The binder covers a patch of the target where a helix lies beside a beta strand, with a loop and a second helix completing the surface. The patch mixes acidic side chains, valines and aromatic rings. The target is an NYN domain-containing protein from Actinomycetota, possibly one domain of a longer chain, and the binder is a 122-residue nanobody.

Target sequence: MPRRPARRAATPASQPPDASTQRTVLVDAENVRRSIWPNIPGDELVALSEDWAREHEVDVVVVFEREGETADEWLIREAARFSPYWLVTSDRELRELAGRGAERVIGGGSFARELLKRR

Starting nanobody: QVQLQESGGGLVQAGGSLRLSCAASGTIFSRWSSGWYRQAPGKERELVASIGLGFGTNYADSVKGRFTISRDNAKNTVYLQMNSLKPEDTAVYYCAVSRSAFIDDESSAAYWGQGTQVTVSS

Folding the sequences together gives this model.
């Protein structure tokens, strides 16, 4: 969900993330959001992932499909730039292709349930 | 805390150019996707341009060919070069970032700056 500049909006209490001192968690957005019913709205997935990452002192990047490029294609190409990284997906092919360089691979459903405990 | 500081706005004649800058502390733009939104009086905020972590860009149809988004990771700065400005471009322009790898109509930005006013006179 986009944030608006508003007088009453609370400034996040979290510290800004320190560059490259933490794991980056790469999230296959469609795999995670569709792993649970009702599906998690995209904006909500980003917000929940950010809150989770802050609490666990990691970075997070949430990858959606975009025009001309699937999340899988992006992750296969770009994941190594984020080493050390964890990959979140249950897609078998993606785990084999992008997960090979990952320090850890987490299932999409497991991650979705972890995020939703925080609602 | 993510802090974004826009600059470069102002008053310009139609046909002119402006370059907006968005500076942030740390390495925000190398690890967050970014973009520019604008909001004219009485209108909804709209995405103008975005640049993803993999160097892909996206532009609103109304600005294609006239505006260029770019990123300098060493300076932790994102730019919006605005050429051939029209009165319809008059708005407050907001720099924005997201933990989504890319910002588009379906992926929203998480944080915005305070905005900078751009006014294009006839």
């Amino acid at each position: 969900m986009p944030r608006r500049p508003a007088r009453r909006a609370a400034t996040p209490a979290s510290q800004p993330p320190d560059a490259s001192t933490q794991r980056t968690v790469l999230v296959d957005a469609e795999n995670v959001r569709r792993s649970i019913w009702p599906n998690i709205p995209g904006d909500e997935l980003v917000a929940l992932s950010e809150d989770w990452a802050r609490e666990h002192e990691v970075d997070v990047v949430v990858v959606f499909e975009r025009e001309g490029e699937t999340a899988d294609e992006w992750l296969i190409r770009e994941a190594a730039r984020f080493s050390p990284y964890w990959l979140v997906t249950s897609d078998r092919e993606l785990r084999e292709l992008a997960g090979r360089g990952a320090e850890r691979v987490i299932g999409g459903g497991s991650f979705a349930r972890e995020l939703l405990k925080r609602r | 805390q993510v802090q974004l500081q826009e600059s470069g706005g102002g008053l310009v004649q139609a046909g002119g150019s402006l370059r907006l800058s968005c500076a942030a502390s740390g390495t925000i733009f190398s690890r967050w996707s970014s973009g520019w939104y604008r909001q004219a009086p009485g209108k909804e905020r709209e995405l103008v341009a975005s640049i993803g972590l993999g160097f892909g860009t996206n532009y609103a149809d109304s600005v294609k060919g006239r505006f260029t988004i770019s990123r300098d990771n060493a300076k932790n700065t994102v730019y919006l070069q605005m050429n051939s400005l029209k009165p319809e471009d008059t708005a407050v322009y907001y720099c924005a970032v997201s933990r989504s790898a890319f910002i588009d109509d379906e992926s929203s930005a998480a944080y915005w700056g305070q905005g900078t006013q751009v006014t294009v006179s006839s």

Residues are numbered sequentially along each chain, without an antibody numbering scheme. All structures and binding effects described here come from computation, and none was measured in a laboratory.

At the start, the binder's CDR3 runs along the target strand, where binder residues R99 and A101 make backbone hydrogen bonds with target V62. In CDR1, R31 forms a salt bridge with target D59 and W32 rests on target E50. In CDR2, L53 lies against target V61 and F82. Each variant is made from the incumbent, the best design so far, and is compared with it. Mutations always refer to the binder.

The first mutation is R99->W. Besides its backbone bond, this arginine packs against target E50 and V60 and forms a salt bridge with target D59. Swapping in R99->W is predicted to leave the nanobody a weaker binder, with no reliable docking position. Tryptophan cannot pair with an acid as arginine does, and its rigid ring may fit poorly where a flexible chain lay.

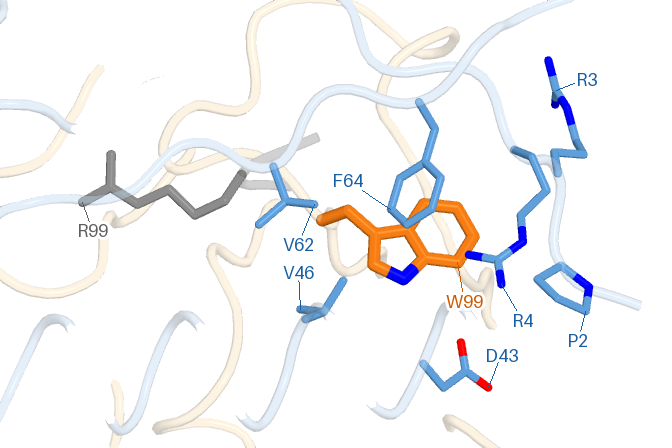
R99->W near target D43, V46, V62 and F64, with the old side chain in gray, the new one in orange and target residues in blue. These views use one predicted model apiece and draw its polar contacts as dashes; the text counts only contacts that most of the models share.

F102->A removes a CDR3 ring that lies against target R66. The model estimates that this greatly diminishes binding, and it cannot place the variant with confidence. An aromatic face is a good partner for arginine, and a methyl group probably offers too little in its place.

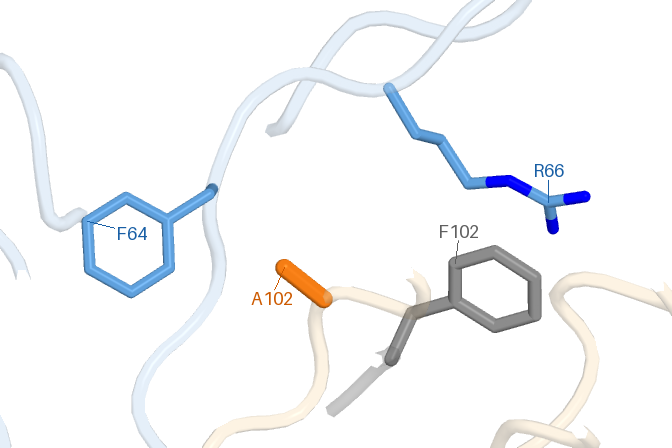
F102->A laid onto the earlier pose, with target F64 and R66.

S100->N enlarges a serine that touches target F64. Once it is made, the predicted interaction is badly undermined and the pose becomes uncertain. Position 100 sits between the two residues that bond to the target's backbone, so there may be little room for a larger polar group.

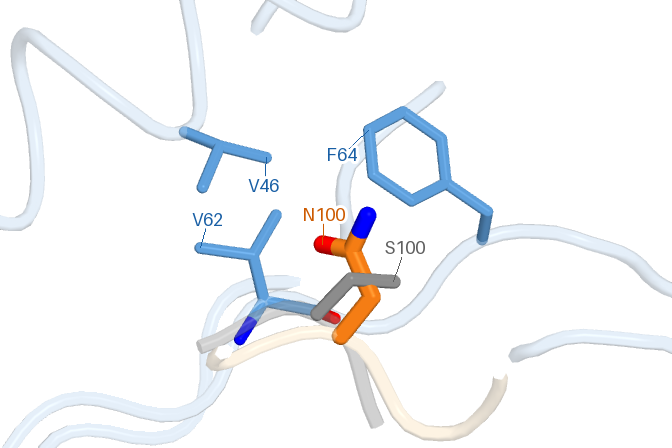
S100->N laid onto the earlier pose, with target V46, V62 and F64.

R99->P alters the arginine that holds target D59 by charge and target V62 by its backbone. Computed binding is far down against the incumbent, and no dependable complex emerges. Proline lacks both the charge and a backbone NH, so it likely disrupts the strand pairing as well as the salt bridge.

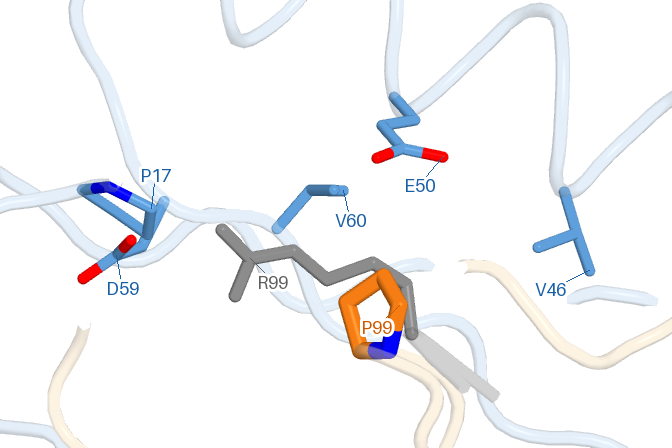
R99->P laid onto the earlier pose, with target V46, E50, D59 and V60.

S98->Q lengthens a CDR3 serine that only grazes target V46. Predicted affinity is sharply diminished, again without a trustworthy pose. So faint a contact does not explain the loss, though glutamine might crowd the interface or disturb the base of the loop.

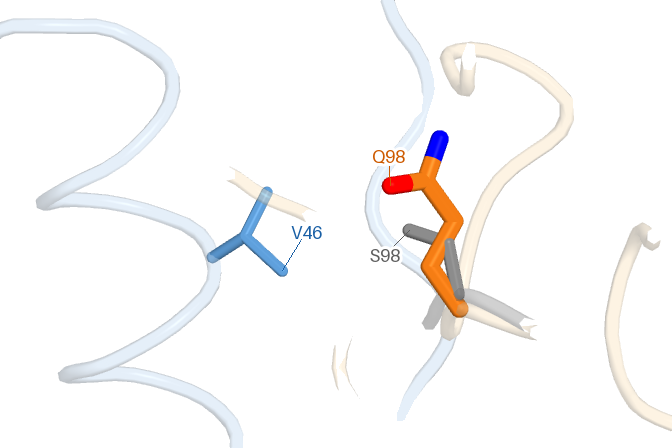
S98->Q laid onto the earlier pose, with target V46.

Y111->H replaces a CDR3 tyrosine that packs on target E50 and hydrogen-bonds to it. The swap is expected to make the nanobody a much stronger binder, and this variant becomes the incumbent. Histidine keeps both kinds of contact with E50 while the binder shifts its position. The contacts alone do not account for the gain, but the shorter ring may let the binder settle more comfortably.

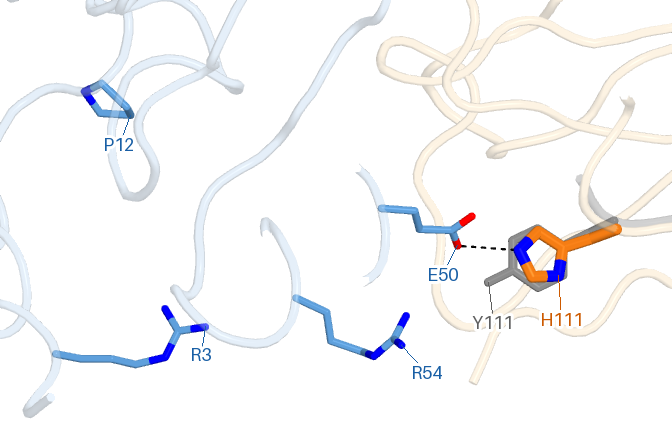
Y111->H, with target E50 and R54.

F102->Y adds a hydroxyl to the ring that now touches both F64 and R66 of the target. The model estimates that binding is essentially unchanged, so the incumbent stays. Tyrosine still lies on R66 but loses the F64 contact, while binder S108 gains a hydrogen bond to target D43. Taken with the alanine result, this suggests that the ring matters and the hydroxyl is merely tolerated.

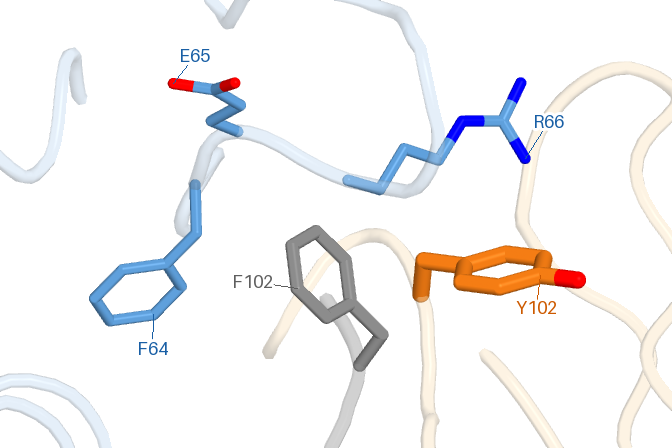
F102->Y, with target F64, E65 and R66.

G54->Q gives a side chain to a CDR2 glycine whose backbone hydrogen-bonds to target R77. With this mutation the modelled interaction is severely undermined, and the binder has no well-defined placement. Glycine permits close approach and unusual backbone angles, and the loop may need either here.

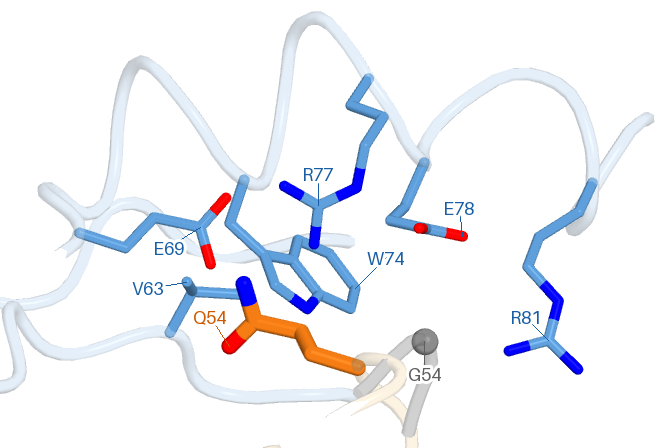
G54->Q laid onto the earlier pose, with target W74, R77, E78 and R81.

W32->Y and S108->Y come together. The tryptophan rests on target E50, and the serine has no lasting target contact in the incumbent. Predicted binding is up, and both mutations are carried forward.

Binder Y32 keeps the packing on E50 and adds a hydrogen bond to it, while Y108 spreads over target G42, D43, V46 and F64. Elsewhere, binder D104 gains a salt bridge with target R66, and binder L53 loses a backbone hydrogen bond to target W74. A new donor for the acid and a ring covering a partly hydrophobic patch are both plausible benefits, but this variant cannot separate them.

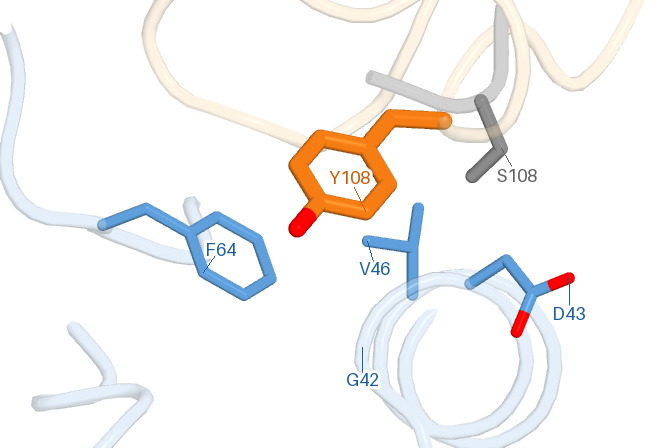
S108->Y, with target G42, D43, V46 and F64.

R99->W is now tested in this incumbent, where the arginine packs along target E50, D59 and V60 and keeps its salt bridge and backbone bond. Computed affinity is heavily diminished, and the docking is unresolved. The changes elsewhere evidently do not make up for placing a bulky, neutral ring among these acids.

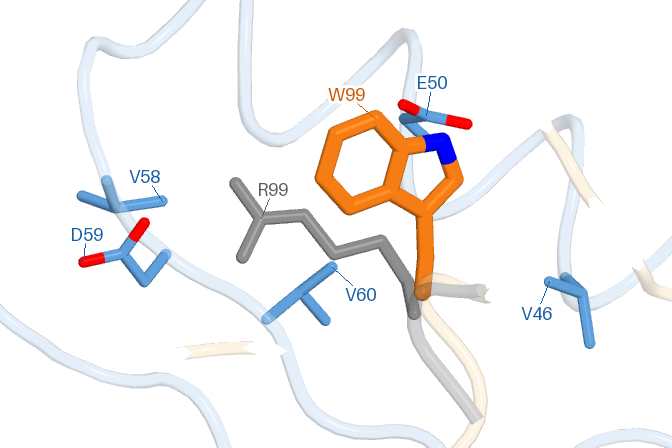
R99->W laid onto the earlier pose, with target E50, D59 and V60.

D104->Y and Y108->N form the next variant. The aspartate pairs with target R66, and the tyrosine covers target G42, D43, V46 and F64. Swapping in both is predicted to leave a much weaker binder. The pose moves, Y104 lies on target F64 with no salt bridge, and N108 makes no consistent contact. Losing the charge pair, the broad ring contact or both could be responsible.

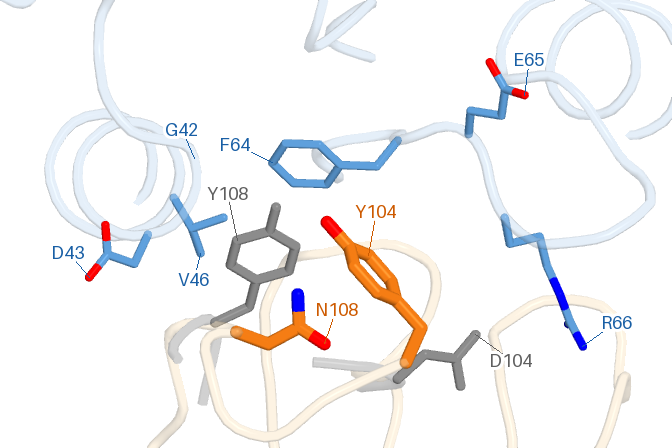
Y108->N and D104->Y, with target G42, D43, V46, F64 and R66.

Y32->A trims the tyrosine that packs on and hydrogen-bonds to target E50. The model estimates a large drop in binding. Alanine does not hold on to the target, and the binder shifts. Binder S100 gains a hydrogen bond to the backbone of target V62, but binder Y108 comes away from target D43 and V46. The ring at 32 therefore seems to help position the whole binder.

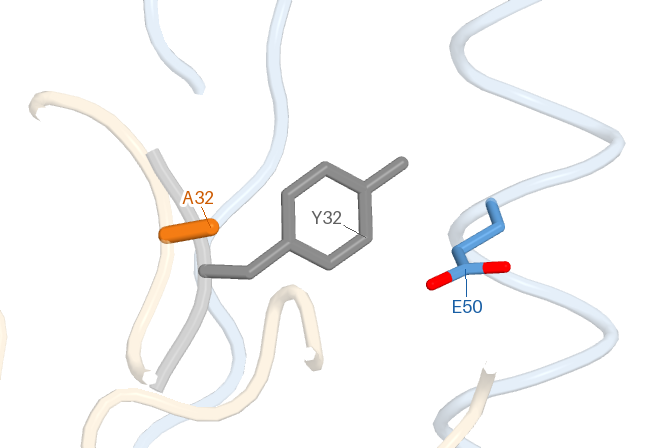
Y32->A, with target E50.

A110->L extends a CDR3 alanine that just brushes target E50. Once it is made, the predicted interaction is strengthened, and the variant takes over as incumbent. Leucine packs against V46, A47 and E50 on the target helix. Binder R99 gains a salt bridge with E50, while binder H111 loses its hydrogen bond to that residue. The likely benefit is that leucine buries nonpolar surface beyond alanine's reach.

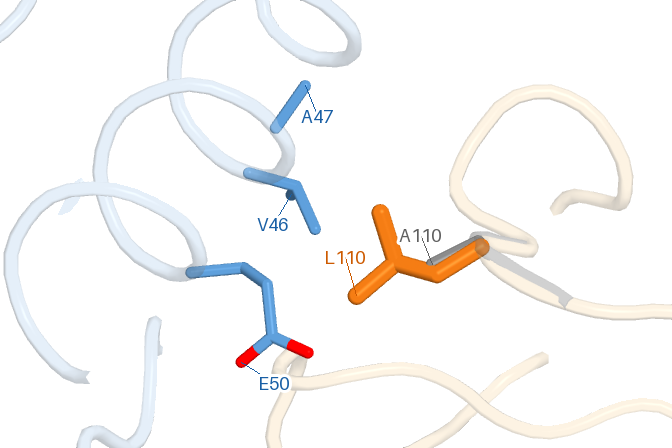
A110->L, with target V46, A47 and E50.

R99->M changes an arginine that now forms salt bridges with both E50 and D59 of the target. Modelled binding is down against the incumbent. Methionine preserves the packing on target E50 and V60 and the backbone bond to V62, but neither salt bridge.

Elsewhere, binder F55 trades a backbone hydrogen bond to target E78 for packing on target R81, binder F102 reaches target W74, and binder H111 bonds to E50 again. Unlike tryptophan and proline, methionine retains a defined pose, which suggests that a long, flexible chain supplies the fit and the positive charge adds to it.

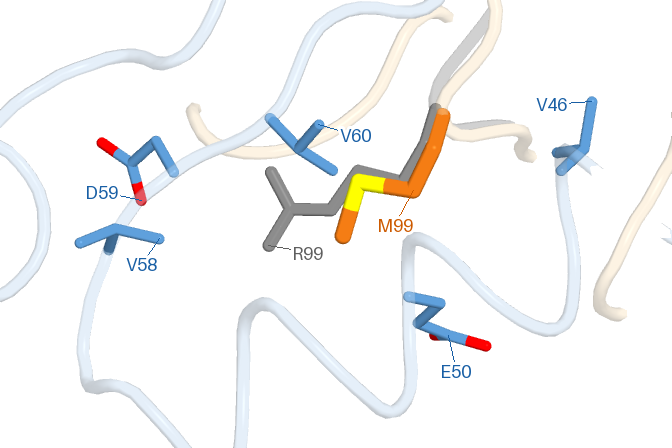
R99->M, with target E50, D59 and V60.

Y32->N is combined with A101->R. The tyrosine engages target E50, and the alanine tucks against target V63 and W74 while bonding to the backbone of V62. Predicted affinity is greatly diminished, and no convincing pose is found. Arginine may be too large for the alanine's niche, but asparagine also removes a useful ring, so neither can be blamed alone.

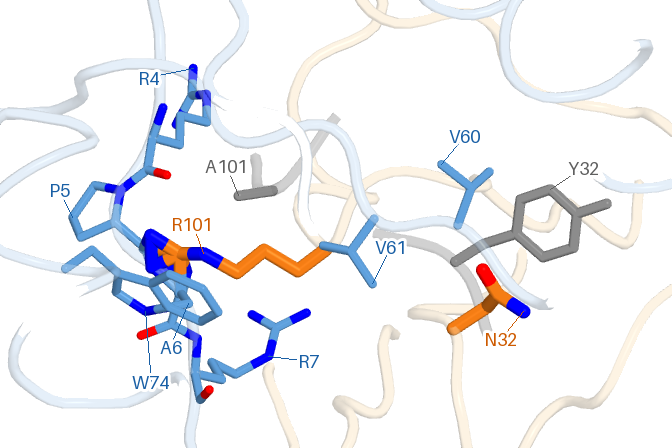
A101->R and Y32->N, with target V60, V61 and W74.

Y32->T tests a shorter hydroxyl-bearing residue in place of the tyrosine on target E50. The swap is expected to leave a weaker binder. Threonine makes no stable target contact, the pose moves, and binder R99 loses its salt bridge with E50. Binder F55, F102 and H111 rearrange their contacts as they did with R99->M. A hydroxyl appears insufficient without a ring to carry it to the acid and pack there.

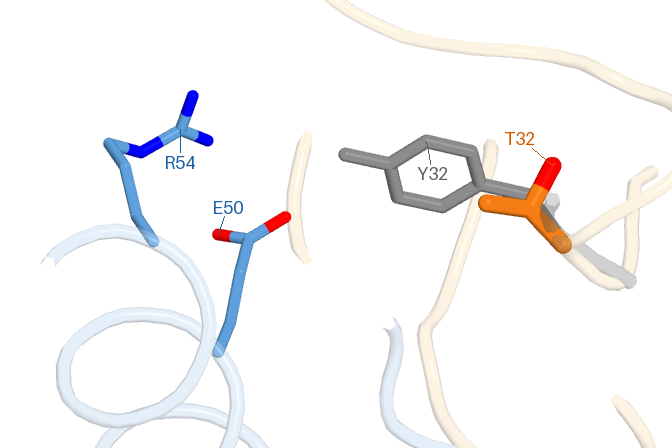
Y32->T, with target E50 and R54.

F102->L puts an aliphatic side chain where the ring meets target R66. The model estimates that binding falls steeply. Leucine hardly reaches R66, and the binder shifts. Binder A101 loses its packing on target V63 and W74, and binder F55 loses its backbone bond to target E78. With tyrosine tolerated and both alanine and leucine disfavored, this position seems to need a flat aromatic face.

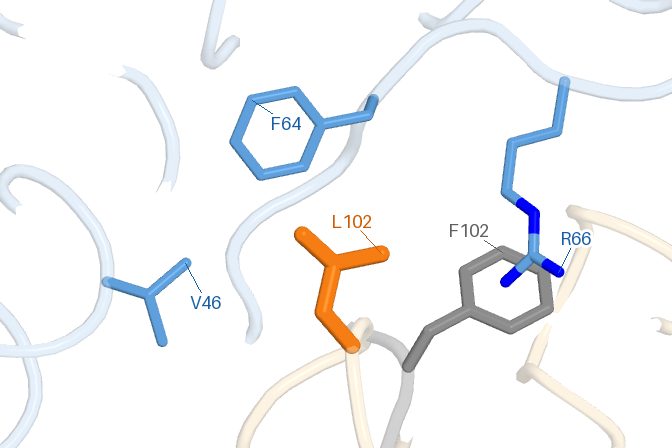
F102->L, with the old binder laid onto the new pose and target V46, F64 and R66 drawn.

D105->R reverses the charge of a CDR3 residue that has no persistent contact with the target. The predicted interaction is strengthened, and the mutation is kept. The arginine makes no lasting contact either. However, binder D104 now packs on target R66, binder S107 packs on target D43, and binder H111 regains its hydrogen bond to target E50. The effect is presumably indirect, perhaps through the shape of this acidic loop or reduced repulsion from the target's acids.

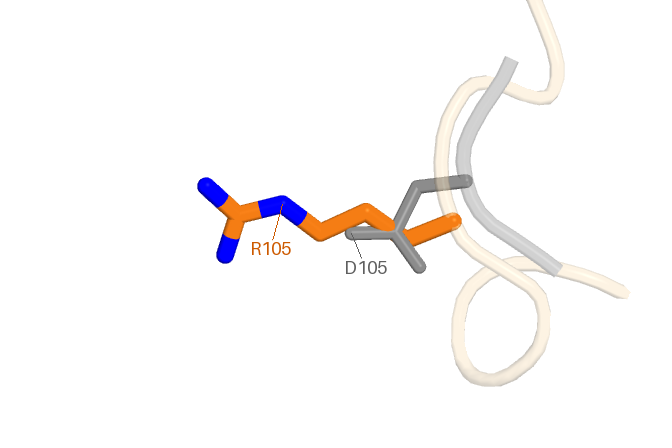
D105->R, with no target residue close enough to be drawn.

This variant is the best design overall. It carries W32->Y, D105->R, S108->Y, A110->L and Y111->H, has a confidently modelled interface, and is predicted to bind far better than the starting nanobody.

Final sequence: QVQLQESGGGLVQAGGSLRLSCAASGTIFSRYSSGWYRQAPGKERELVASIGLGFGTNYADSVKGRFTISRDNAKNTVYLQMNSLKPEDTAVYYCAVSRSAFIDRESYALHWGQGTQVTVSS

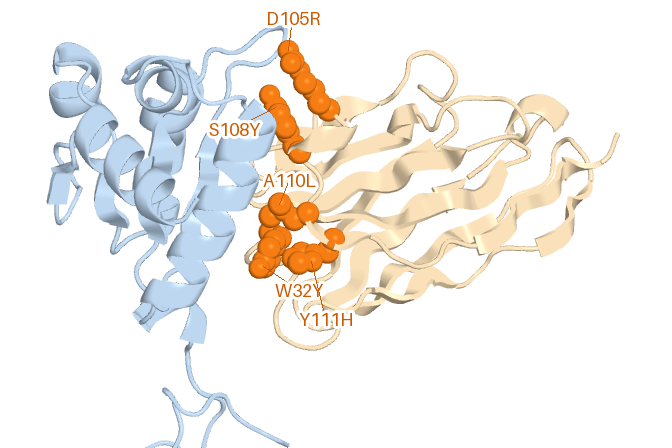
The whole final complex, with the target in pale blue, the binder in pale orange and side chains that differ from the start as orange spheres.

For this target, the predictions favor a CDR3 that pairs with the backbone of target V62 through binder positions 99 and 101. Position 99 does best as arginine, which lies across target V60 and meets both E50 and D59. Target E50 is also served by tyrosine at binder position 32 and histidine at 111. Beside it, the target helix suits leucine at 110 and accommodates tyrosine at 108, although that tyrosine was never introduced alone. Target R66 calls for an aromatic ring at binder position 102, with D104 supplying a salt bridge. Binder R31 on target D59 and binder L53 on target V61 and F82 complete the interface, but neither was varied.

The predictions argue against enlarging binder G54, S98 or S100, and probably A101, though the evidence there comes from a double mutation. They also disfavor proline or a neutral replacement at 99, short side chains at 32 and nonaromatic ones at 102. Residues outside the contact surface deserve attention too, since arginine is favored over aspartate at binder position 105 without any steady contact of its own.